Mutating an antibody against quinol monooxygenase YgiN

The target is quinol monooxygenase YgiN from Streptomycetaceae: MPLTVVARFEAGPGQEDRLRTELEAMIEPSVDEPGCLAYELYVDPNRPGRMAVVEEWTCRPAFERHAAGAYRRRVADLLAGPVTVQYLTES

The starting antibody Fv, numbered sequentially along its heavy (H:) and light (L:) chains, is: VH: QVQLQQWGAGLLKPSETLSLTCAVYGGSLGNDWWSWIRQPPGKGLEWIGEIHVNGTANYNPSLKSRVTMSVDTSKNQFSLKVSSVTAADTAVYFCARRLLLYFHFDVWGKGTTVTVSS VL: QSVLTQPPSASGTPGQRVSISCSGSSSNIELNFVWWYQQLPGTAPKLLIFDDDERPSGVPDRFSGSKSGTSASLAISGLRSEDEADYYCAASDFSLNAVVFGTGTKVTVL

Computed backbone of the complex, before any changes:
């Protein structure tokens, strides 16, 4: 069953532009990953250090491989706190 | 520091329903995935499935028709049911946490031995 | 569908190096991170390696993991009597939408 996820990021102080650049750079490779159905970056216009990625994956393992590689390993040191992940229900 | 405590009936007859509960201490169910893994005597580990606090569950395809998991957020607990048990369901059953963003099992219960009479 | 395949046993004398293979497929080991678990008799498994080759805090550096293609390996260097245990690899599987464990390897210290 497809999995829909909202991942939320808050940049550490002074890291807003670096975080946005990294997340933007991930869009093209992420859409090419096995199991990726959708991958869209959003930036909060009132709080530009706050970003979200809305994602759709064919299955849970596809998302977990992506998240462990990209979010935990690549951008973690740019964040004020851990990535928050909201799993959306199937319907 | 998160700890898991598990309990349930240890002796069943064939065709009965196995029912186990795991309570989470030192933290909340949160946004992690919560799993059950079993180990038949002298054999290896078998993943049964996982559940999220939002009610979404993933089950081992070989067991899916007989397995149900549930969450009780008011008690900070999650549960396993396996219907129509046979002697092949005799095992030690572990509950475990799948840590967010790491996805390995970082915290395990001590195990509950379930024996299905032949 | 196959679980991950490991040798049933491995042995060595104290101080030697022991390697445990874990053979999988493109739907599990190749695409996803590999975990290794140590299980002492009568206990729950303990995480030994995550992310293919990373050690949690408190795991000695004589334990190391590696991965190539559809296969993974756990190495124990400087073997000690306390390393006598069962060892399991694990990974998520894309095709099954499930976690799969290896068949397990009993390590004996001679």
């Amino acid at each position: 069953m497809p999995l829909t996820v909202v991942a939320r990021f808050e940049a550490g102080p002074g890291q807003e532009d670096r975080l946005r650049t990294e997340l933007e750079a991930m869009i093209e490779p992420s859409v090419d990953e096995p199991g990726c159905l959708a991958y869209e970056l959003y930036v909060d216009p009132n709080r530009p250090g706050r970003m979200a990625v809305v994602e759709e994956w064919t299955c849970r393992p596809a998302f977990e491989r992506h998240a462990a590689g990209a979010y935990r390993r690549r951008v973690a040191d740019l964040l004020a706190g851990p990535v928050t992940v909201q799993y959306l229900t199937e319907s | 520091q998160v700890q898991l405590q598990q309990w349930g009936a240890g002796l069943l007859k064939p065709s009965e329903t196995l029912s186990l509960t795991c309570a989470v201490y030192g933290g909340s169910l949160g946004n992690d995935w919560w799993s059950w893994i079993r180990q038949p005597p002298g054999k290896g580990l078998e993943w049964i499935g996982e559940i999220h606090v939002n009610g979404t569950a993933n089950y081992n395809p070989s067991l899916k028709s007989r397995v149900t998991m549930s969450v009780d957020t008011s008690k900070n607990q999650f549960s396993l049911k396996v219907s129509s048990v046979t002697a092949a369901d005799t095992a030690v059953y572990f509950c475990a946490r799948r840590l967010l963003l790491y996805f390995h099992f970082d915290v395990w219960g001590k195990g509950t031995t379930v024996t299905v009479s032949s | 569908q196959s679980v991950l395949t490991q040798p049933p046993s491995a042995s060595g004398t104290p101080g030697q190096r022991v390697s445990i293979s874990c053979s999988g497929s493109s739907s599990n080991i190749e695409l996803n991170f590999v975990w290794w678990y140590q299980q002492l008799p009568g206990t729950a498994p303990k995480l030994l390696i995550f992310d293919d080759d990373e050690r949690p805090s408190g795991v000695p550096d004589r334990f190391s993991g590696s991965k190539s293609g559809t296969s993974a390996s756990l190495a124990i260097s400087g073997l000690r009597s306390e390393d006598e245990a069962d060892y399991y690899c694990a990974a998520s599987d894309f095709s099954l939408n499930a976690v799969v464990f290896g068949t397990g390897t009993k390590v004996t210290v001679l």

Every structure and binding outcome here is a computed prediction rather than a measurement.

Problem: What does L:F33→T, in CDR-L1, do to the starting template?

Solution: Predicted binding is unchanged. The phenylalanine rests against target A68 and R73 (target residues carry no prefix), while the smaller threonine only grazes A68 and R72. The ring seems dispensable, but without a gain the template stays.

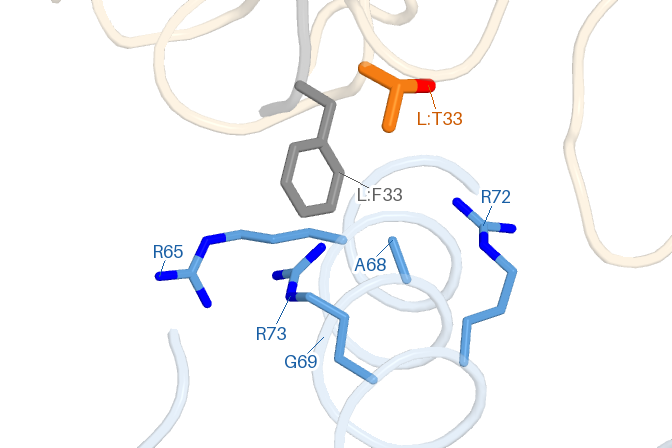
L:F33→T near target A68, R72 and R73, with the old side chain gray, the new one orange and target residues blue. Each close-up shows one of several predicted models, with close polar atoms joined by dashes; the discussion ignores those that don't recur across predictions.

Problem: How does the framework mutation L:F50→W fare?

Solution: It is predicted to be tolerated. The larger ring turns a glancing contact with R72 into fuller packing, while L:L31 loses its backbone hydrogen bond to R65. The template stays.

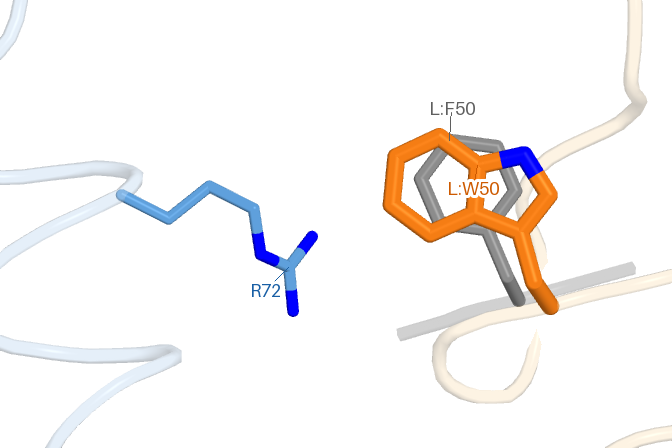
L:F50→W beside target R72.

Problem: What happens with L:N32→P in CDR-L1?

Solution: Predicted affinity falls, and the mutation is dropped. The asparagine lightly touches P61 and R65. Proline may distort the loop, but this design cannot be placed reliably on the target, so its contacts are unknown.

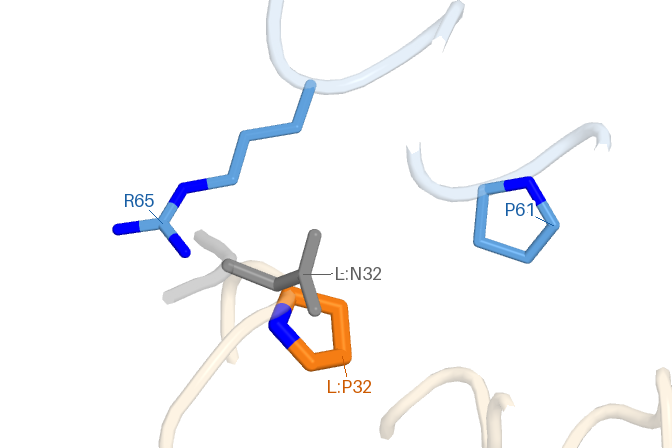
L:N32→P near target P61 and R65.

Problem: Does H:N54→D, in CDR-H2, make a difference?

Solution: Predicted affinity holds steady, and the template keeps asparagine. That residue hydrogen bonds to the Y87 backbone and contacts T89, whereas aspartate only brushes Y87. New packing elsewhere, including H:N58 against R60, may compensate.

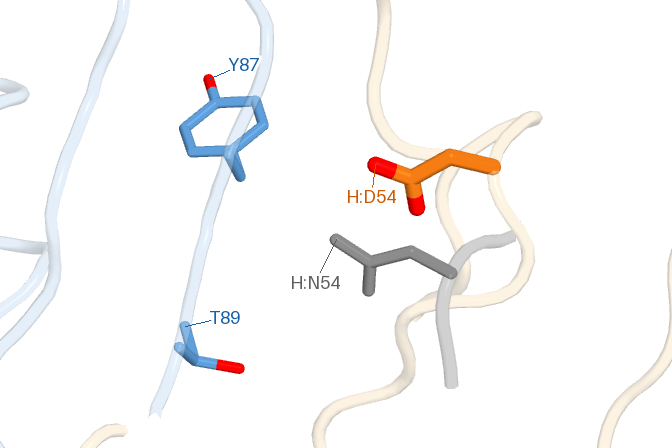
H:N54→D near target Y87 and T89.

Problem: What comes of L:S92→Y + L:F94→L in CDR-L3?

Solution: The pair is predicted to be severely damaging and is discarded. In the template, both residues contact P61, and the serine hydrogen bonds to E64. Tyrosine may crowd this helix, but no dependable model of the complex emerges, and this design cannot separate the mutations.

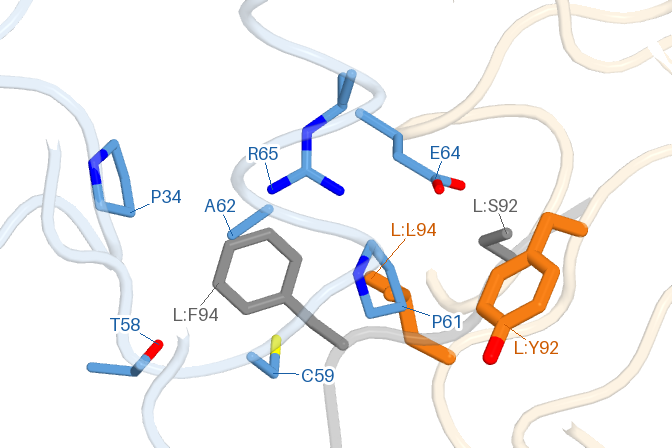
L:S92→Y + L:F94→L near target P34, C59, P61 and E64.

Problem: What is the effect of H:N58→F in CDR-H2?

Solution: Predicted binding is improved, and this design becomes the template. Asparagine hardly reaches R60, while phenylalanine lies against both R60 and M1, plausibly covering their nonpolar portions. L:N97 also gains a hydrogen bond to the R60 backbone.

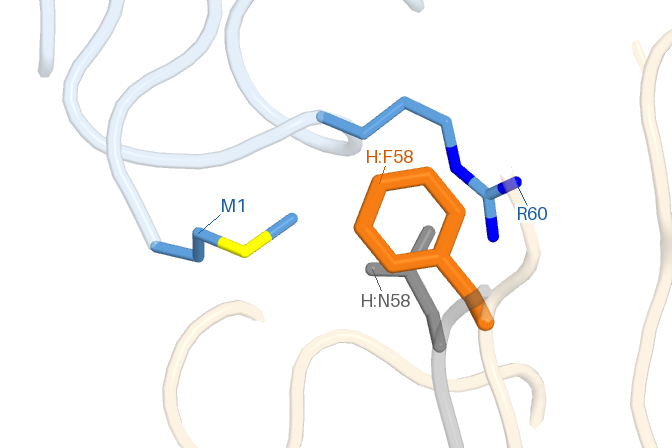
H:N58→F beside target M1 and R60.

Problem: How does L:F94→D, in CDR-L3, compare?

Solution: Predicted affinity rises sharply, and the mutation joins the template. Phenylalanine contacts P34, C59, P61 and A62. Aspartate stays against C59 and forms a salt bridge with R65, which also gains a hydrogen bond from L:N32. Pairing this arginine's charge appears more valuable than broad hydrophobic contact.

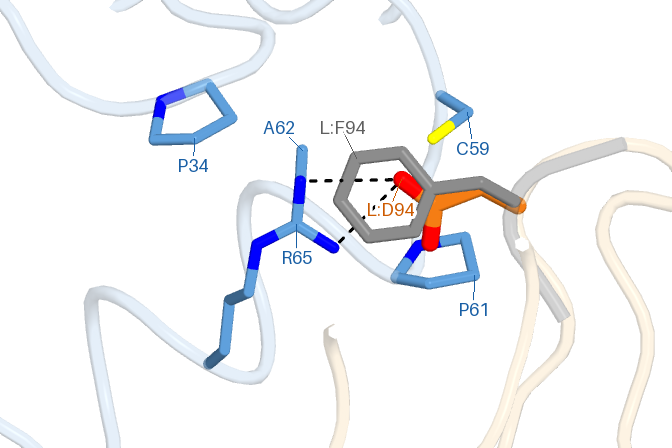
L:F94→D near target P34, C59, P61 and R65.

Problem: What about H:R98→L + L:N32→D, in CDR-H3 and CDR-L1?

Solution: Predicted binding is greatly reduced, so neither is kept. Leucine cannot reproduce the arginine's salt bridge to E64, and aspartate replaces a hydrogen bond partner of R65. Either could matter, and the new binding geometry is too uncertain to interpret.

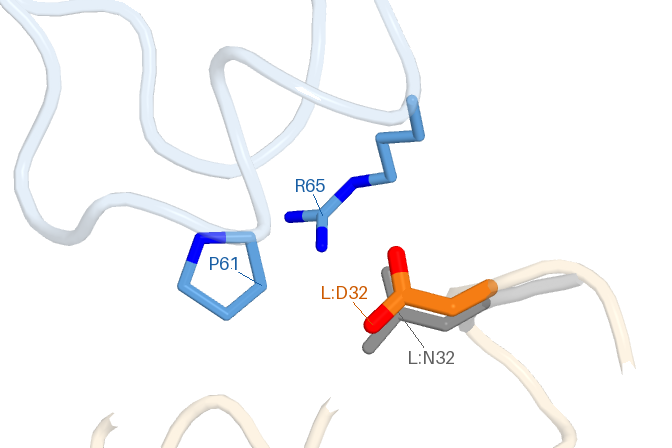
L:N32→D, laid onto the template's pose, near target P61 and R65.

Problem: What follows from H:W33→L + L:D94→E, in CDR-H1 and CDR-L3?

Solution: The combination is predicted to be tolerated, leaving the template as it is. Leucine retains packing against Y87 but loses tryptophan's hydrogen bond there and its R60 contact. Glutamate preserves the negative charge and the R65 salt bridge.

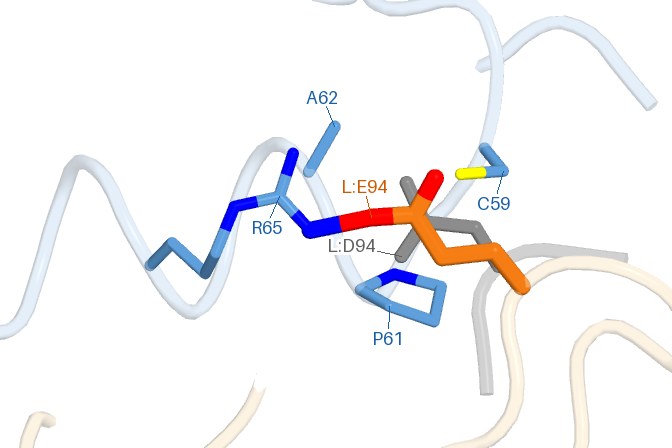
L:D94→E near target C59, P61 and R65.

Problem: Does L:E30→G, in CDR-L1, matter?

Solution: Predicted binding is unchanged, as is the template. Neither residue makes a lasting contact with the target, which probably explains the indifference.

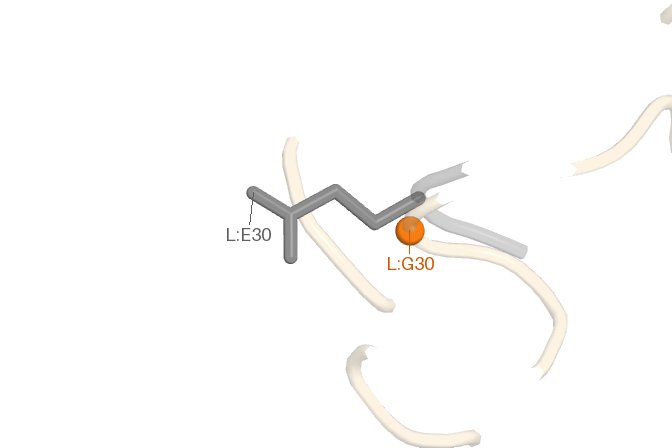
L:E30→G, with no target residue close enough to draw.

Problem: How does L:N32→L + L:N97→D, in CDR-L1 and CDR-L3, turn out?

Solution: Predicted affinity falls steeply, and both are dropped. Leucine contacts P61 and R65, but its side chain cannot hydrogen bond, and the L:D94 salt bridge to R65 disappears too. L:D97 loses the asparagine's bond to the R60 backbone. A disrupted polar network is the likely cause, though neither mutation is isolated.

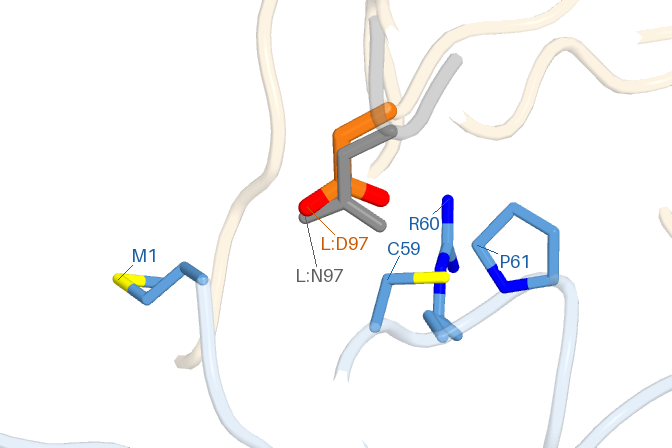
L:N97→D near target M1, C59, R60 and P61.

Problem: What does L:S92→Y do alone?

Solution: It is predicted to be highly damaging, so serine stays. Tyrosine still meets P61 but loses the hydrogen bond to E64, while H:W33 and H:E50 lose their packing against R60. The bulky ring may shift the interface, which also fits the earlier design containing it.

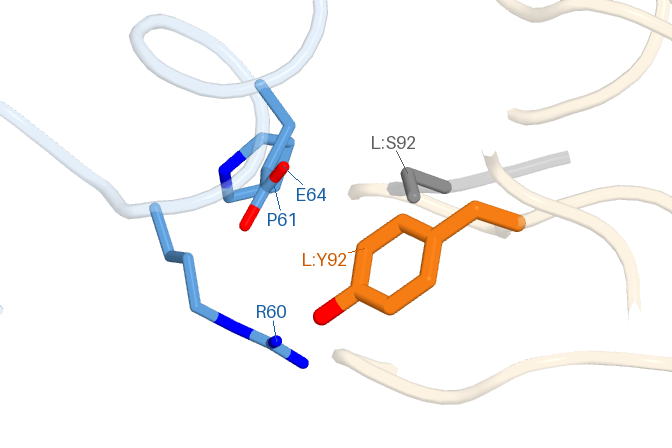
L:S92→Y near target R60, P61 and E64.

Problem: Where does H:N54→D + H:L100→F, in CDR-H2 and CDR-H3, lead?

Solution: The pair is predicted to be advantageous and enters the template. Aspartate hydrogen bonds to the backbone of Y87, a residue the asparagine by now only skims. Phenylalanine, like leucine, sits against V85, and H:H52 joins it there. H:N54→D was neutral alone, hinting that the ring helps, but that was on a different template, so the credit stays shared.

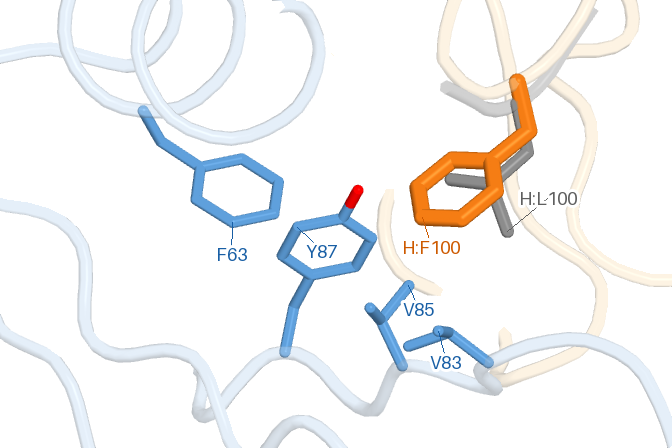
H:L100→F near target F63, V83, V85 and Y87.

Problem: What changes with H:W33→Y in CDR-H1?

Solution: Predicted affinity stays level, and tryptophan remains. Both rings lie against R60 and Y87, with tyrosine hydrogen bonding to Y87 instead of E64. Either aromatic seems able to fill this space.

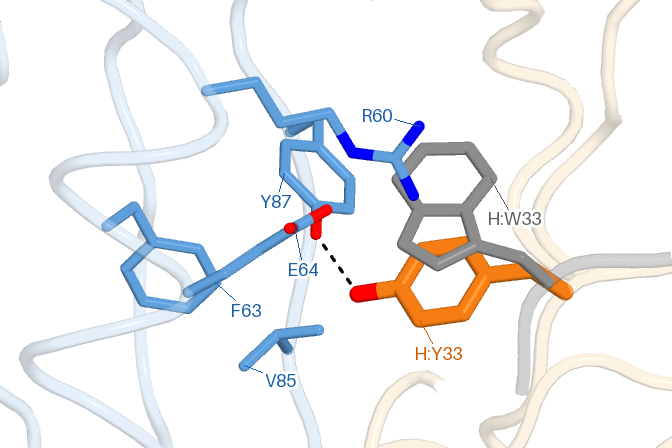
H:W33→Y near target R60, E64 and Y87.

Problem: How does the template respond to L:L31→F in CDR-L1?

Solution: The mutation is predicted to be tolerated and is not carried forward. Both side chains merely graze R65, so the ring apparently finds little extra surface.

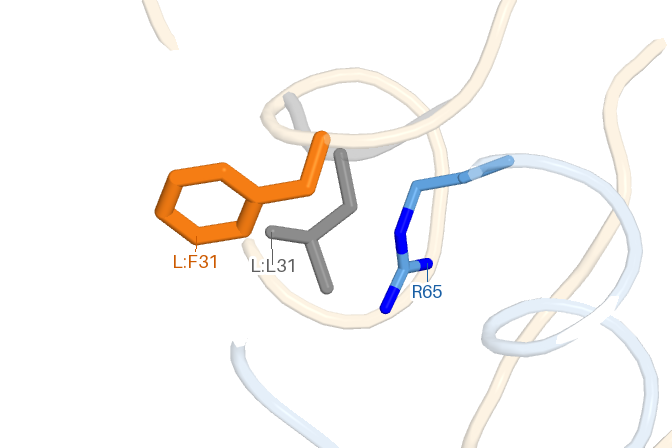
L:L31→F beside target R65.

Problem: What results from H:W33→L + L:N97→D, in CDR-H1 and CDR-L3?

Solution: Predicted binding is about the same, and the template stands. Leucine gives up tryptophan's packing and its E64 hydrogen bond. Aspartate keeps the bond to the R60 backbone, adds one to the M1 backbone and contacts C59. These changes may offset each other.

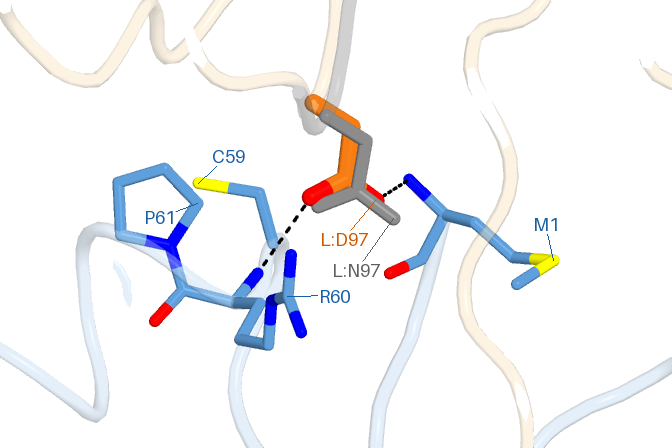
L:N97→D near target M1, C59, R60 and P61.

Problem: What does H:L101→Y do in CDR-H3?

Solution: Predicted affinity is unchanged, so leucine stays. Both residues contact Y71 and R72, and tyrosine trades A67 for V83. The hydrogen bond to R72 comes from the antibody's backbone and survives the swap.

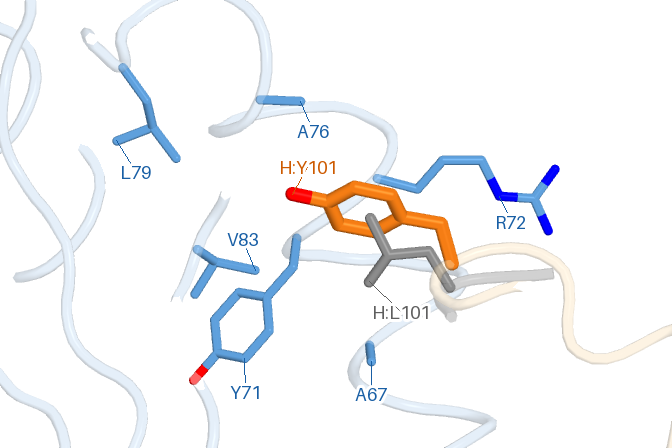
H:L101→Y near target A67, Y71, R72 and V83.

The best design overall carries H:N54→D + H:N58→F + H:L100→F + L:F94→D, with a confidently modelled interface and predicted binding far better than the start: VH: QVQLQQWGAGLLKPSETLSLTCAVYGGSLGNDWWSWIRQPPGKGLEWIGEIHVDGTAFYNPSLKSRVTMSVDTSKNQFSLKVSSVTAADTAVYFCARRLFLYFHFDVWGKGTTVTVSS VL: QSVLTQPPSASGTPGQRVSISCSGSSSNIELNFVWWYQQLPGTAPKLLIFDDDERPSGVPDRFSGSKSGTSASLAISGLRSEDEADYYCAASDDSLNAVVFGTGTKVTVL

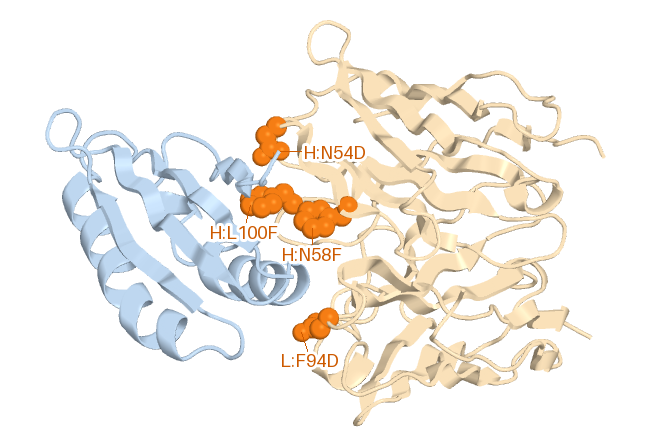
The whole final complex, with the target pale blue, the antibody pale orange and side chains that differ from the start as orange spheres.

The predictions favor a binder that pairs the target's exposed charges. Along the helix, H:E50 meets R60, H:R98 meets E64, and an acidic side chain at L:94 meets R65, supported by a hydrogen bond from L:N32. Further along, L:D51 pairs with R72. Of these, only the acid at L:94 has its benefit isolated by a single mutation.

Around those charges, the models favor phenylalanine at H:58 against R60, and the combination of H:F100 on V85 with H:D54 bonding to the strand backbone at Y87. Leucine or an aromatic serves at H:33 and H:101, while L:30, L:31, L:33 and L:50 accept the substitutions tried.

The predictions argue for a small polar residue at L:92 beside P61 and E64, and against a bulky ring there. They also caution against replacing L:N32 or H:R98: every design that does so has reduced predicted binding, although only L:N32→P is tested alone.